# Exploring a minibinder's interface with a bacterial phosphatase

The starting design is an 84-residue minibinder directed at a dual-specificity Ser/Thr and Tyr protein phosphatase from Rhodopirellula islandica. All structures and binding effects described here are computed, not measured.

Target sequence: MPMLDGTGATAKELRELANEIQQMPKPVLIHCAQGHGRTGLVASAVLLVSGAAQTASDAIAMVQAVRPGIELNATQRSILEQVQ

Starting design: PPPPLLKEKPEVKREAARRAEELERKGASSEEIAEEINEILREAGLDNYVIFPDPGEDYYLLMLILPNGVDIEVIYPGEEEESN

Computed backbone of the complex, before any changes:
Amino acid sequence: MPMLDGTGATAKELRELANEIQQMPKPVLIHCAQGHGRTGLVASAVLLVSGAAQTASDAIAMVQAVRPGIELNATQRSILEQVQ
Amino acid sequence: PPPPLLKEKPEVKREAARRAEELERKGASSEEIAEEINEILREAGLDNYVIFPDPGEDYYLLMLILPNGVDIEVIYPGEEEESN
């Protein structure tokens, strides 16, 4: 069923991807078909599902520690909070 | 045995950055550059990393997921310790 109101499908997809990345044999390259600017979101989600971060804010801070210019917009932060 | 860490091999990080810049100047895609970074890491025994290319961005985020933590690194094309 299509998610016409967009209420949670993106967070579910992100959680599934992050779990898949955690479990894939390494090395792995993440080919983001959704276009540019998604690295911070996907990396943060992996930190959450792996248990390395406990909250969306902590995950984002860990990514920003290595590259301060990585930003998640309000929509991405909301999606990440639904993954936690 | 525990996997080796990129931070323990700064010469590998420098080579990856140098090669990434070279490929960037030749018009390689971010995915092609990430594949080369991966090969450089693999040849150095660093074959457990997740690599996040981001089309349209000038960095490559690298993540090693461990049972007790995570190592996050970034490769900037052309970045060297003696940059001027």

The binder's first strand pairs with a target strand through backbone hydrogen bonds, from binder Tyr49 and Ile51 to target Val28 and Ile30. The binder's second helix lies over target Pro27, Leu29 and His31, while its sheet covers the target helices bearing Thr39 to Leu47 and Met62 to Val66. Each candidate makes one substitution in the parent sequence, meaning the best design so far.

## 1. Glu35Lys

By the model's reckoning, the Glu35Lys variant is as good a binder as the parent sequence. In the binder's second helix, glutamate and lysine both rest against target Leu29. A leucine has no charge to complement, which may explain why reversing the charge matters so little. Glu35 stays.

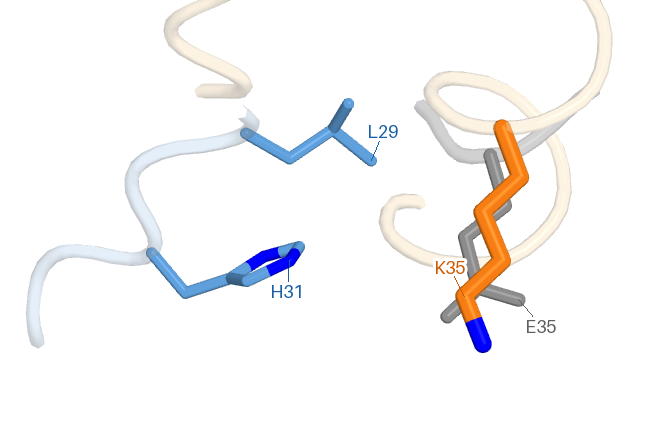
Glu35Lys near target Leu29 and His31, with the old side chain in gray, the new one in orange and target residues in blue. These views use one predicted model apiece and draw its polar contacts as dashes; the description keeps to bonds found in a majority of the models.

## 2. Asn48Glu

For the Asn48Glu variant, the predicted strength of binding persists. The asparagine, in a binder loop, only grazes target Lys26, whereas glutamate settles against it, and binder Pro55 gains contact with target Cys32. No salt bridge appears, however, so proximity to the lysine seems to offer little. The substitution is not kept.

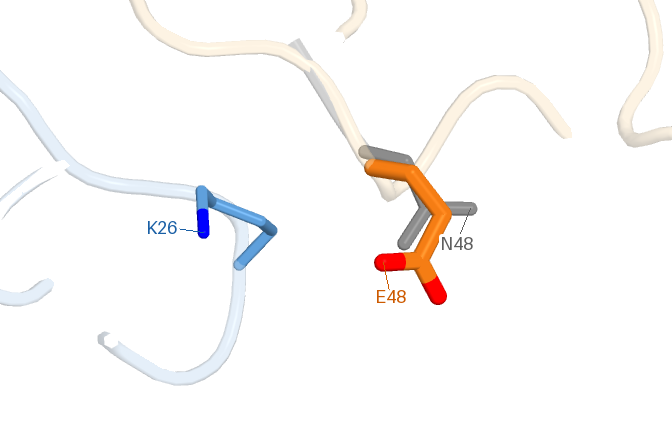
Asn48Glu beside target Lys26.

## 3. Ile51Val

When Ile51Val is introduced into the parent sequence, modelled binding is weakened. Valine preserves the first strand's backbone hydrogen bonds to target Val28 and Ile30, but no longer meets target Leu29, and binder Glu31 loses target His31. One carbon shorter than isoleucine, valine may fill this space less well. Ile51 is retained.

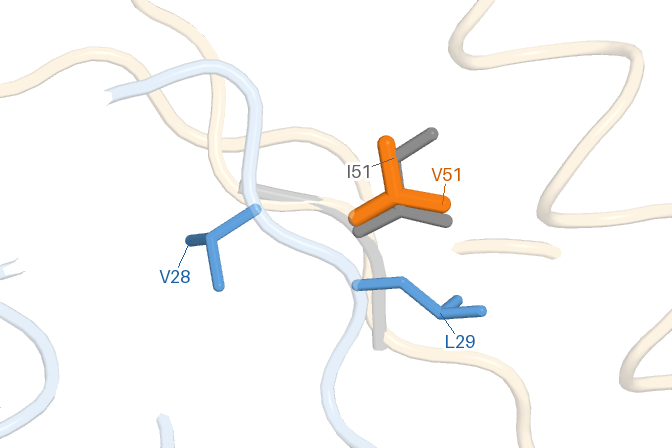
Ile51Val with target Val28 and Leu29.

## 4. Ala34Asn

Judged against the parent sequence, the Ala34Asn variant's predicted hold on the target is looser. Alanine in the binder's second helix sits against target Leu29, which asparagine hardly reaches. Binder Ile65 picks up target Ser50, but binder Glu31 loses target His31, and binder Ile51 loses both its contact with target Leu29 and its backbone hydrogen bond to target Ile30. The larger, polar side chain plausibly disturbs the neighboring strand pairing, and it is not adopted.

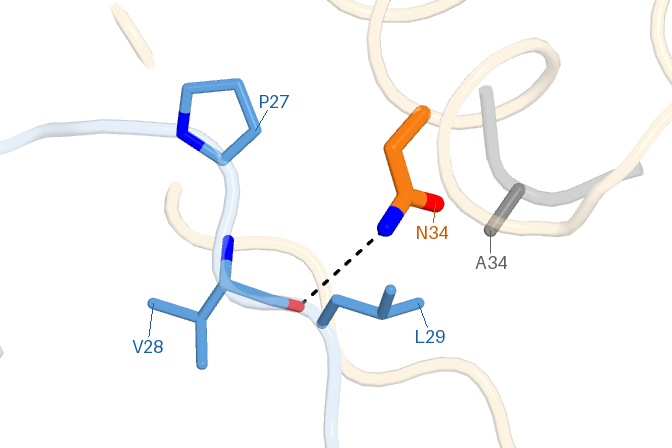
Ala34Asn near target Pro27, Val28 and Leu29.

## 5. Ala34Gly

Where Ala34Gly is made, the binder's computed affinity is preserved. Glycine also gives up most of the contact with target Leu29, yet the surrounding interactions survive. This suggests that the alanine's methyl group is dispensable, and that asparagine's cost comes from what it disrupts. The parent sequence keeps Ala34.

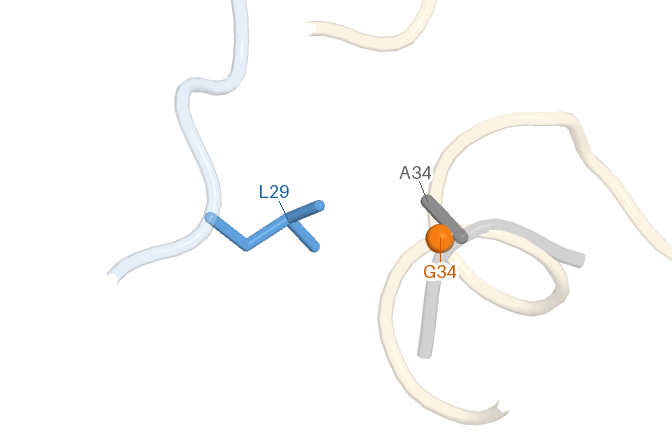
Ala34Gly beside target Leu29.

## 6. Tyr76His

Relative to the parent sequence, Tyr76His is predicted to be detrimental to binding. Both rings lie against target Arg67 from the loop after the binder's third strand, so the contacts do not explain the decline. Histidine's smaller ring may be a poorer partner for a positively charged side chain. It is set aside.

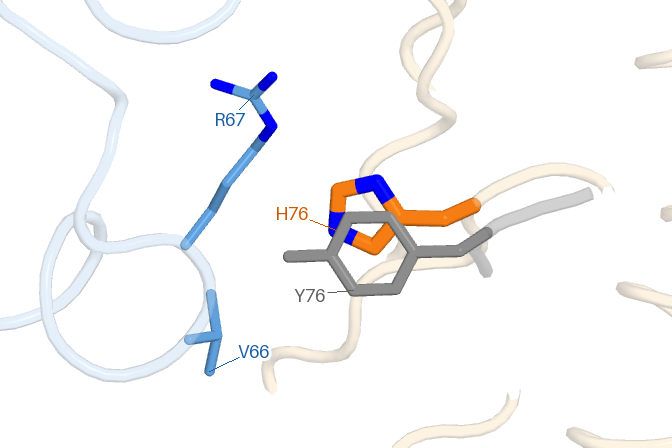
Tyr76His with target Val66 and Arg67.

## 7. Asp54Leu

The model makes the Asp54Leu variant a far weaker binder than the parent sequence. Aspartate, in the binder's first strand, hydrogen-bonds to target Thr39. Leucine still touches that threonine but cannot accept the bond. The binder shifts on the target, and its Val70 loses target Leu47 and Ala52. This polar interaction therefore appears to help position the whole sheet, and Asp54 stays.

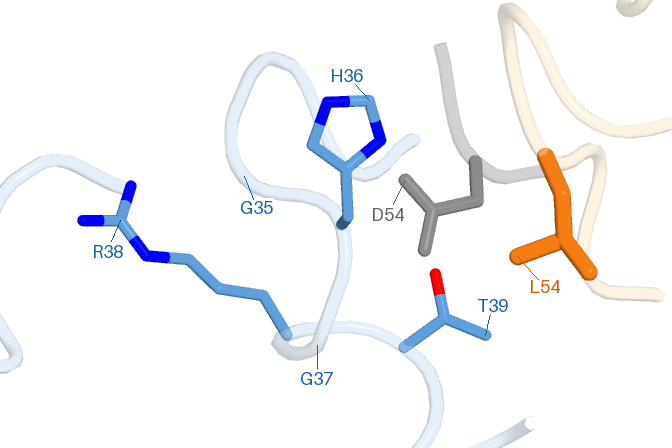
Asp54Leu beside the target stretch from Gly35 to Thr39.

## 8. Tyr59Met

With Tyr59Met, the computed strength of binding holds steady. Tyrosine in the binder's second strand spans target Thr39, Arg67 and Ile70. Methionine keeps only the arginine, which binder Glu57 now touches too. Either the ring's wider reach is worth little or the new contact compensates. The parent sequence is unchanged.

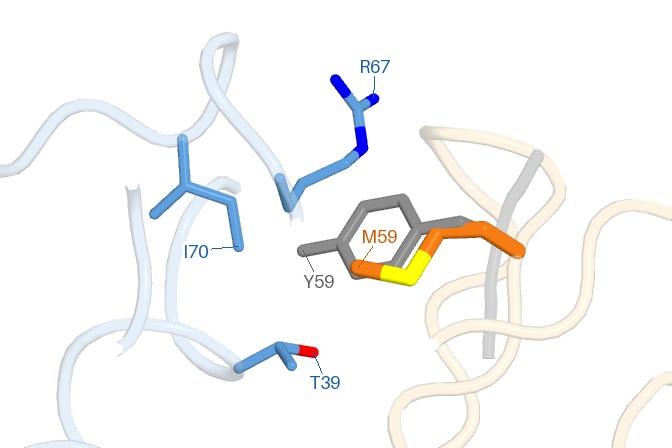
Tyr59Met among target Thr39, Arg67 and Ile70.

## 9. Gly56Glu

Introducing Gly56Glu improves predicted binding. Glycine in this binder loop just brushes target His36, while glutamate lightly skirts target Gln34, Gly35 and His36. Binder Phe52 meanwhile loses target Thr39. These faint contacts do not clearly account for the gain, though glutamate might restrain a flexible loop or suit the nearby polar surface. This candidate becomes the parent sequence.

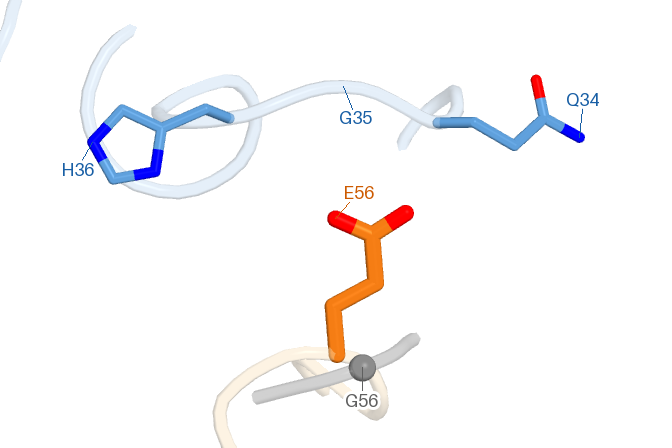
Gly56Glu near target Gln34, Gly35 and His36.

## 10. Ser30Lys

Compared with the updated parent sequence, the Ser30Lys variant is expected to hold the target more loosely. Neither residue makes lasting contact with the target from the binder's second helix. Binder Pro55 gains target Cys32, and binder Glu56 gains a hydrogen bond to the backbone of target Gly35, so the contacts leave the loss unexplained. Serine often stabilizes the start of a helix and may do so here. It is retained.

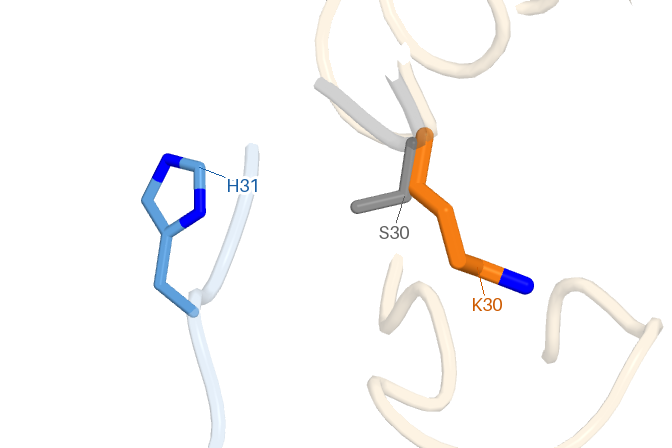
Ser30Lys with target His31.

## 11. Tyr59Phe

With Tyr59Phe in place, modelled affinity is essentially the same. Phenylalanine reproduces the tyrosine's contacts with target Thr39, Arg67 and Ile70, implying that the hydroxyl group is unnecessary. Elsewhere, binder Glu31 reaches target Met3 and Leu29, and binder Glu35 reaches target Met1, with no net benefit. Tyr59 stays.

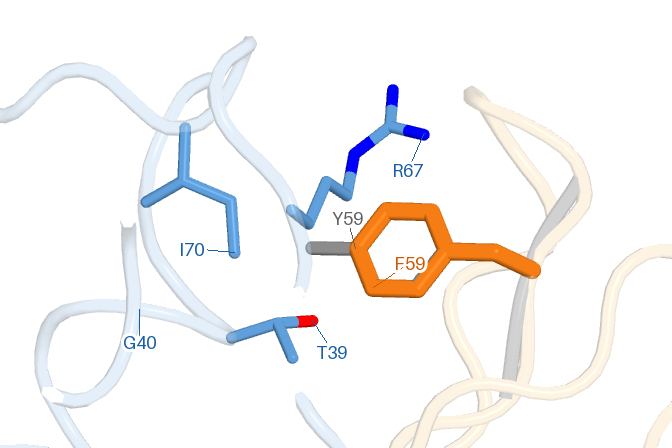
Tyr59Phe among target Thr39, Gly40, Arg67 and Ile70.

## 12. Tyr49Met

Tyr49Met is predicted to be highly detrimental to binding. Both residues, just ahead of the binder's first strand, make the same backbone hydrogen bond to target Val28. Binder Pro53 even gains target Leu29, and binder Glu56 bonds to the backbone of target Gly35. The interface offers no explanation, so the tyrosine ring may instead support the binder's own fold. Methionine is not carried forward.

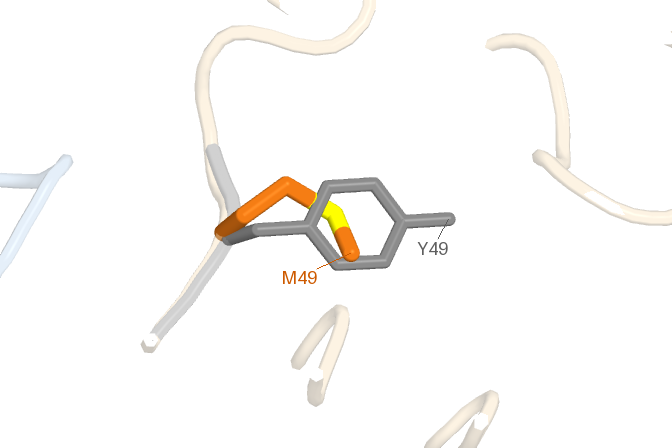
Close-up of Tyr49Met, with no target residue near enough to be drawn.

## 13. Tyr76Glu

By the model's reckoning, the Tyr76Glu variant is a stronger binder than the parent sequence. Where tyrosine simply leans on target Arg67, glutamate forms a salt bridge with it. Binder Val74 also reaches that arginine, and the backbone of binder Pro53 gains a hydrogen bond to target Thr39. The negative charge, which neither tyrosine nor histidine supplies, is the likely advantage. Glu76 joins Glu56 in the parent sequence.

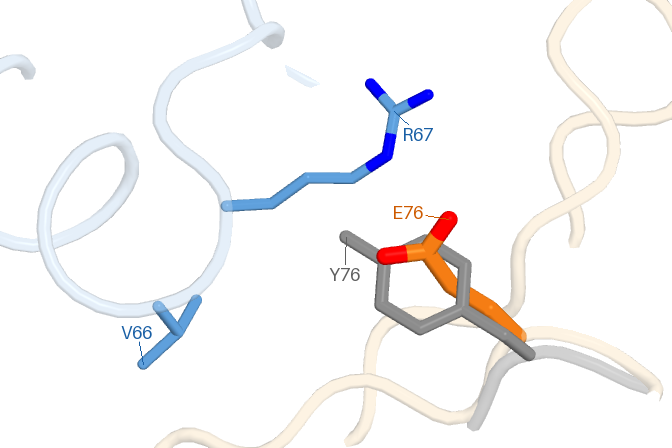
Tyr76Glu with target Val66 and Arg67.

## 14. Phe52Asp

For the Phe52Asp variant, the predicted strength of binding shrinks sharply. Phenylalanine projects from the binder's first strand onto target Ile30, Val42 and Ala43. With aspartate, the model cannot place the binder reliably, so no new contacts can be trusted. Burying a charge among these nonpolar residues is probably costly, and Phe52 remains.

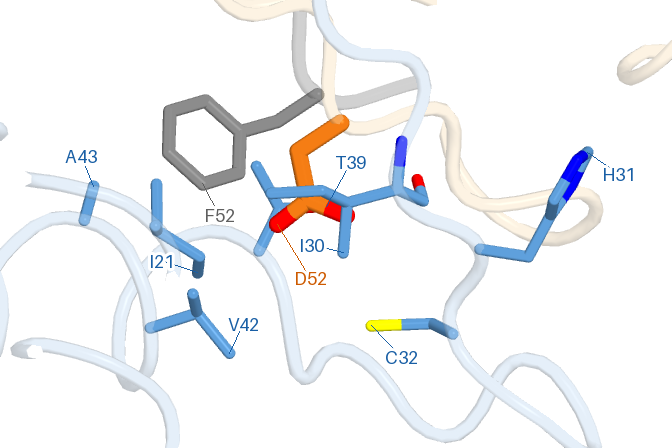
Phe52Asp among target residues including Ile30, Thr39, Val42 and Ala43.

## 15. Ile51Val

When Ile51Val is introduced into the parent sequence that now carries Glu56 and Glu76, modelled binding is greatly weakened. This time valine keeps both the backbone pairing and the contact with target Leu29, and binder Val70 gains target Met62. Lost contacts thus cannot explain both valine results. Isoleucine's extra bulk may give a snugger fit at the interface or within the binder, and it stays.

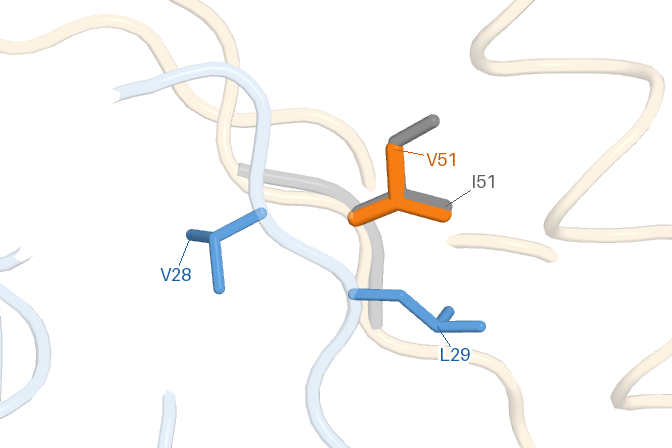
Ile51Val in the updated parent sequence, with target Val28 and Leu29.

## 16. Phe52Leu

Judged against the parent sequence, the Phe52Leu variant's predicted hold is neither firmer nor looser. Leucine keeps target Ile30 but falls short of target Val42 and Ala43. Binder Leu61 gains target Thr39 and Ile70, and binder Ile65 gains target Gln22, while binder Ile72 and Val74 lose target Met62 and Arg67, respectively. Taken with the aspartate result, this suggests that hydrophobicity matters more here than an aromatic ring. Phe52 is kept.

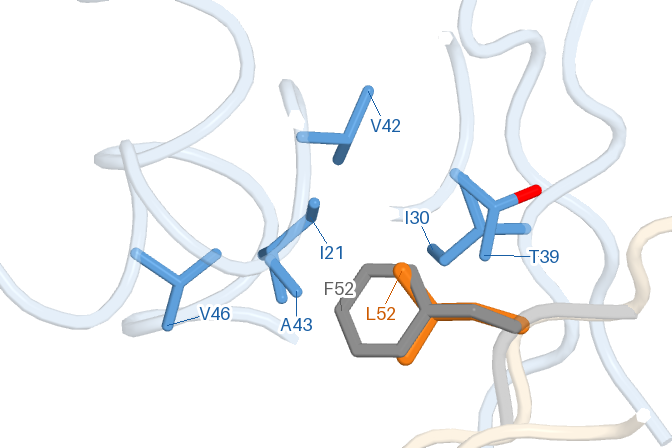
Phe52Leu among target residues including Ile30, Val42 and Ala43.

## What this target wants from a binder

The best design is candidate 13, which carries Gly56Glu and Tyr76Glu. Its interface is modelled with confidence, and it is predicted to bind better than the starting design.

Final design: PPPPLLKEKPEVKREAARRAEELERKGASSEEIAEEINEILREAGLDNYVIFPDPEEDYYLLMLILPNGVDIEVIEPGEEEESN

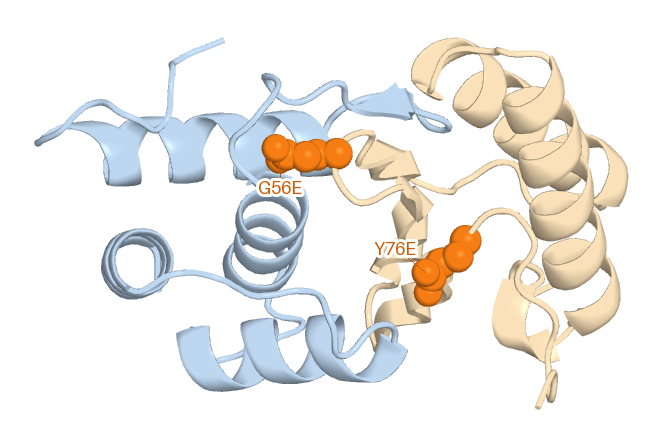
The final complex, with the target in pale blue, the binder in pale orange and the side chains that differ from the start as orange spheres.

The predictions favor a binder that pairs its backbone with target Val28 and Ile30, with isoleucine at binder position 51 and a hydrophobic residue, phenylalanine or leucine, at 52. Binder Val50, Leu61, Met63, Ile65, Val70, Ile72 and Val74 complete the nonpolar face, although they are not varied here.

Around that face, the predictions favor acidic residues on the binder: Asp54 to hydrogen-bond with target Thr39, Glu76 to pair with target Arg67, and Glu56 beside target Gly35. Binder position 34 does best with a small residue, while 35, 48 and 59 tolerate the alternatives tried.

The changes they disfavor most are a charge at binder position 52, leucine in place of Asp54, shortening Ile51 and exchanging Tyr49 for methionine. Asparagine at 34, histidine at 76 and lysine at 30 carry smaller predicted costs. Binder Tyr49 and Ser30 suggest that a side chain can be worth keeping even when it makes no steady contact with the target.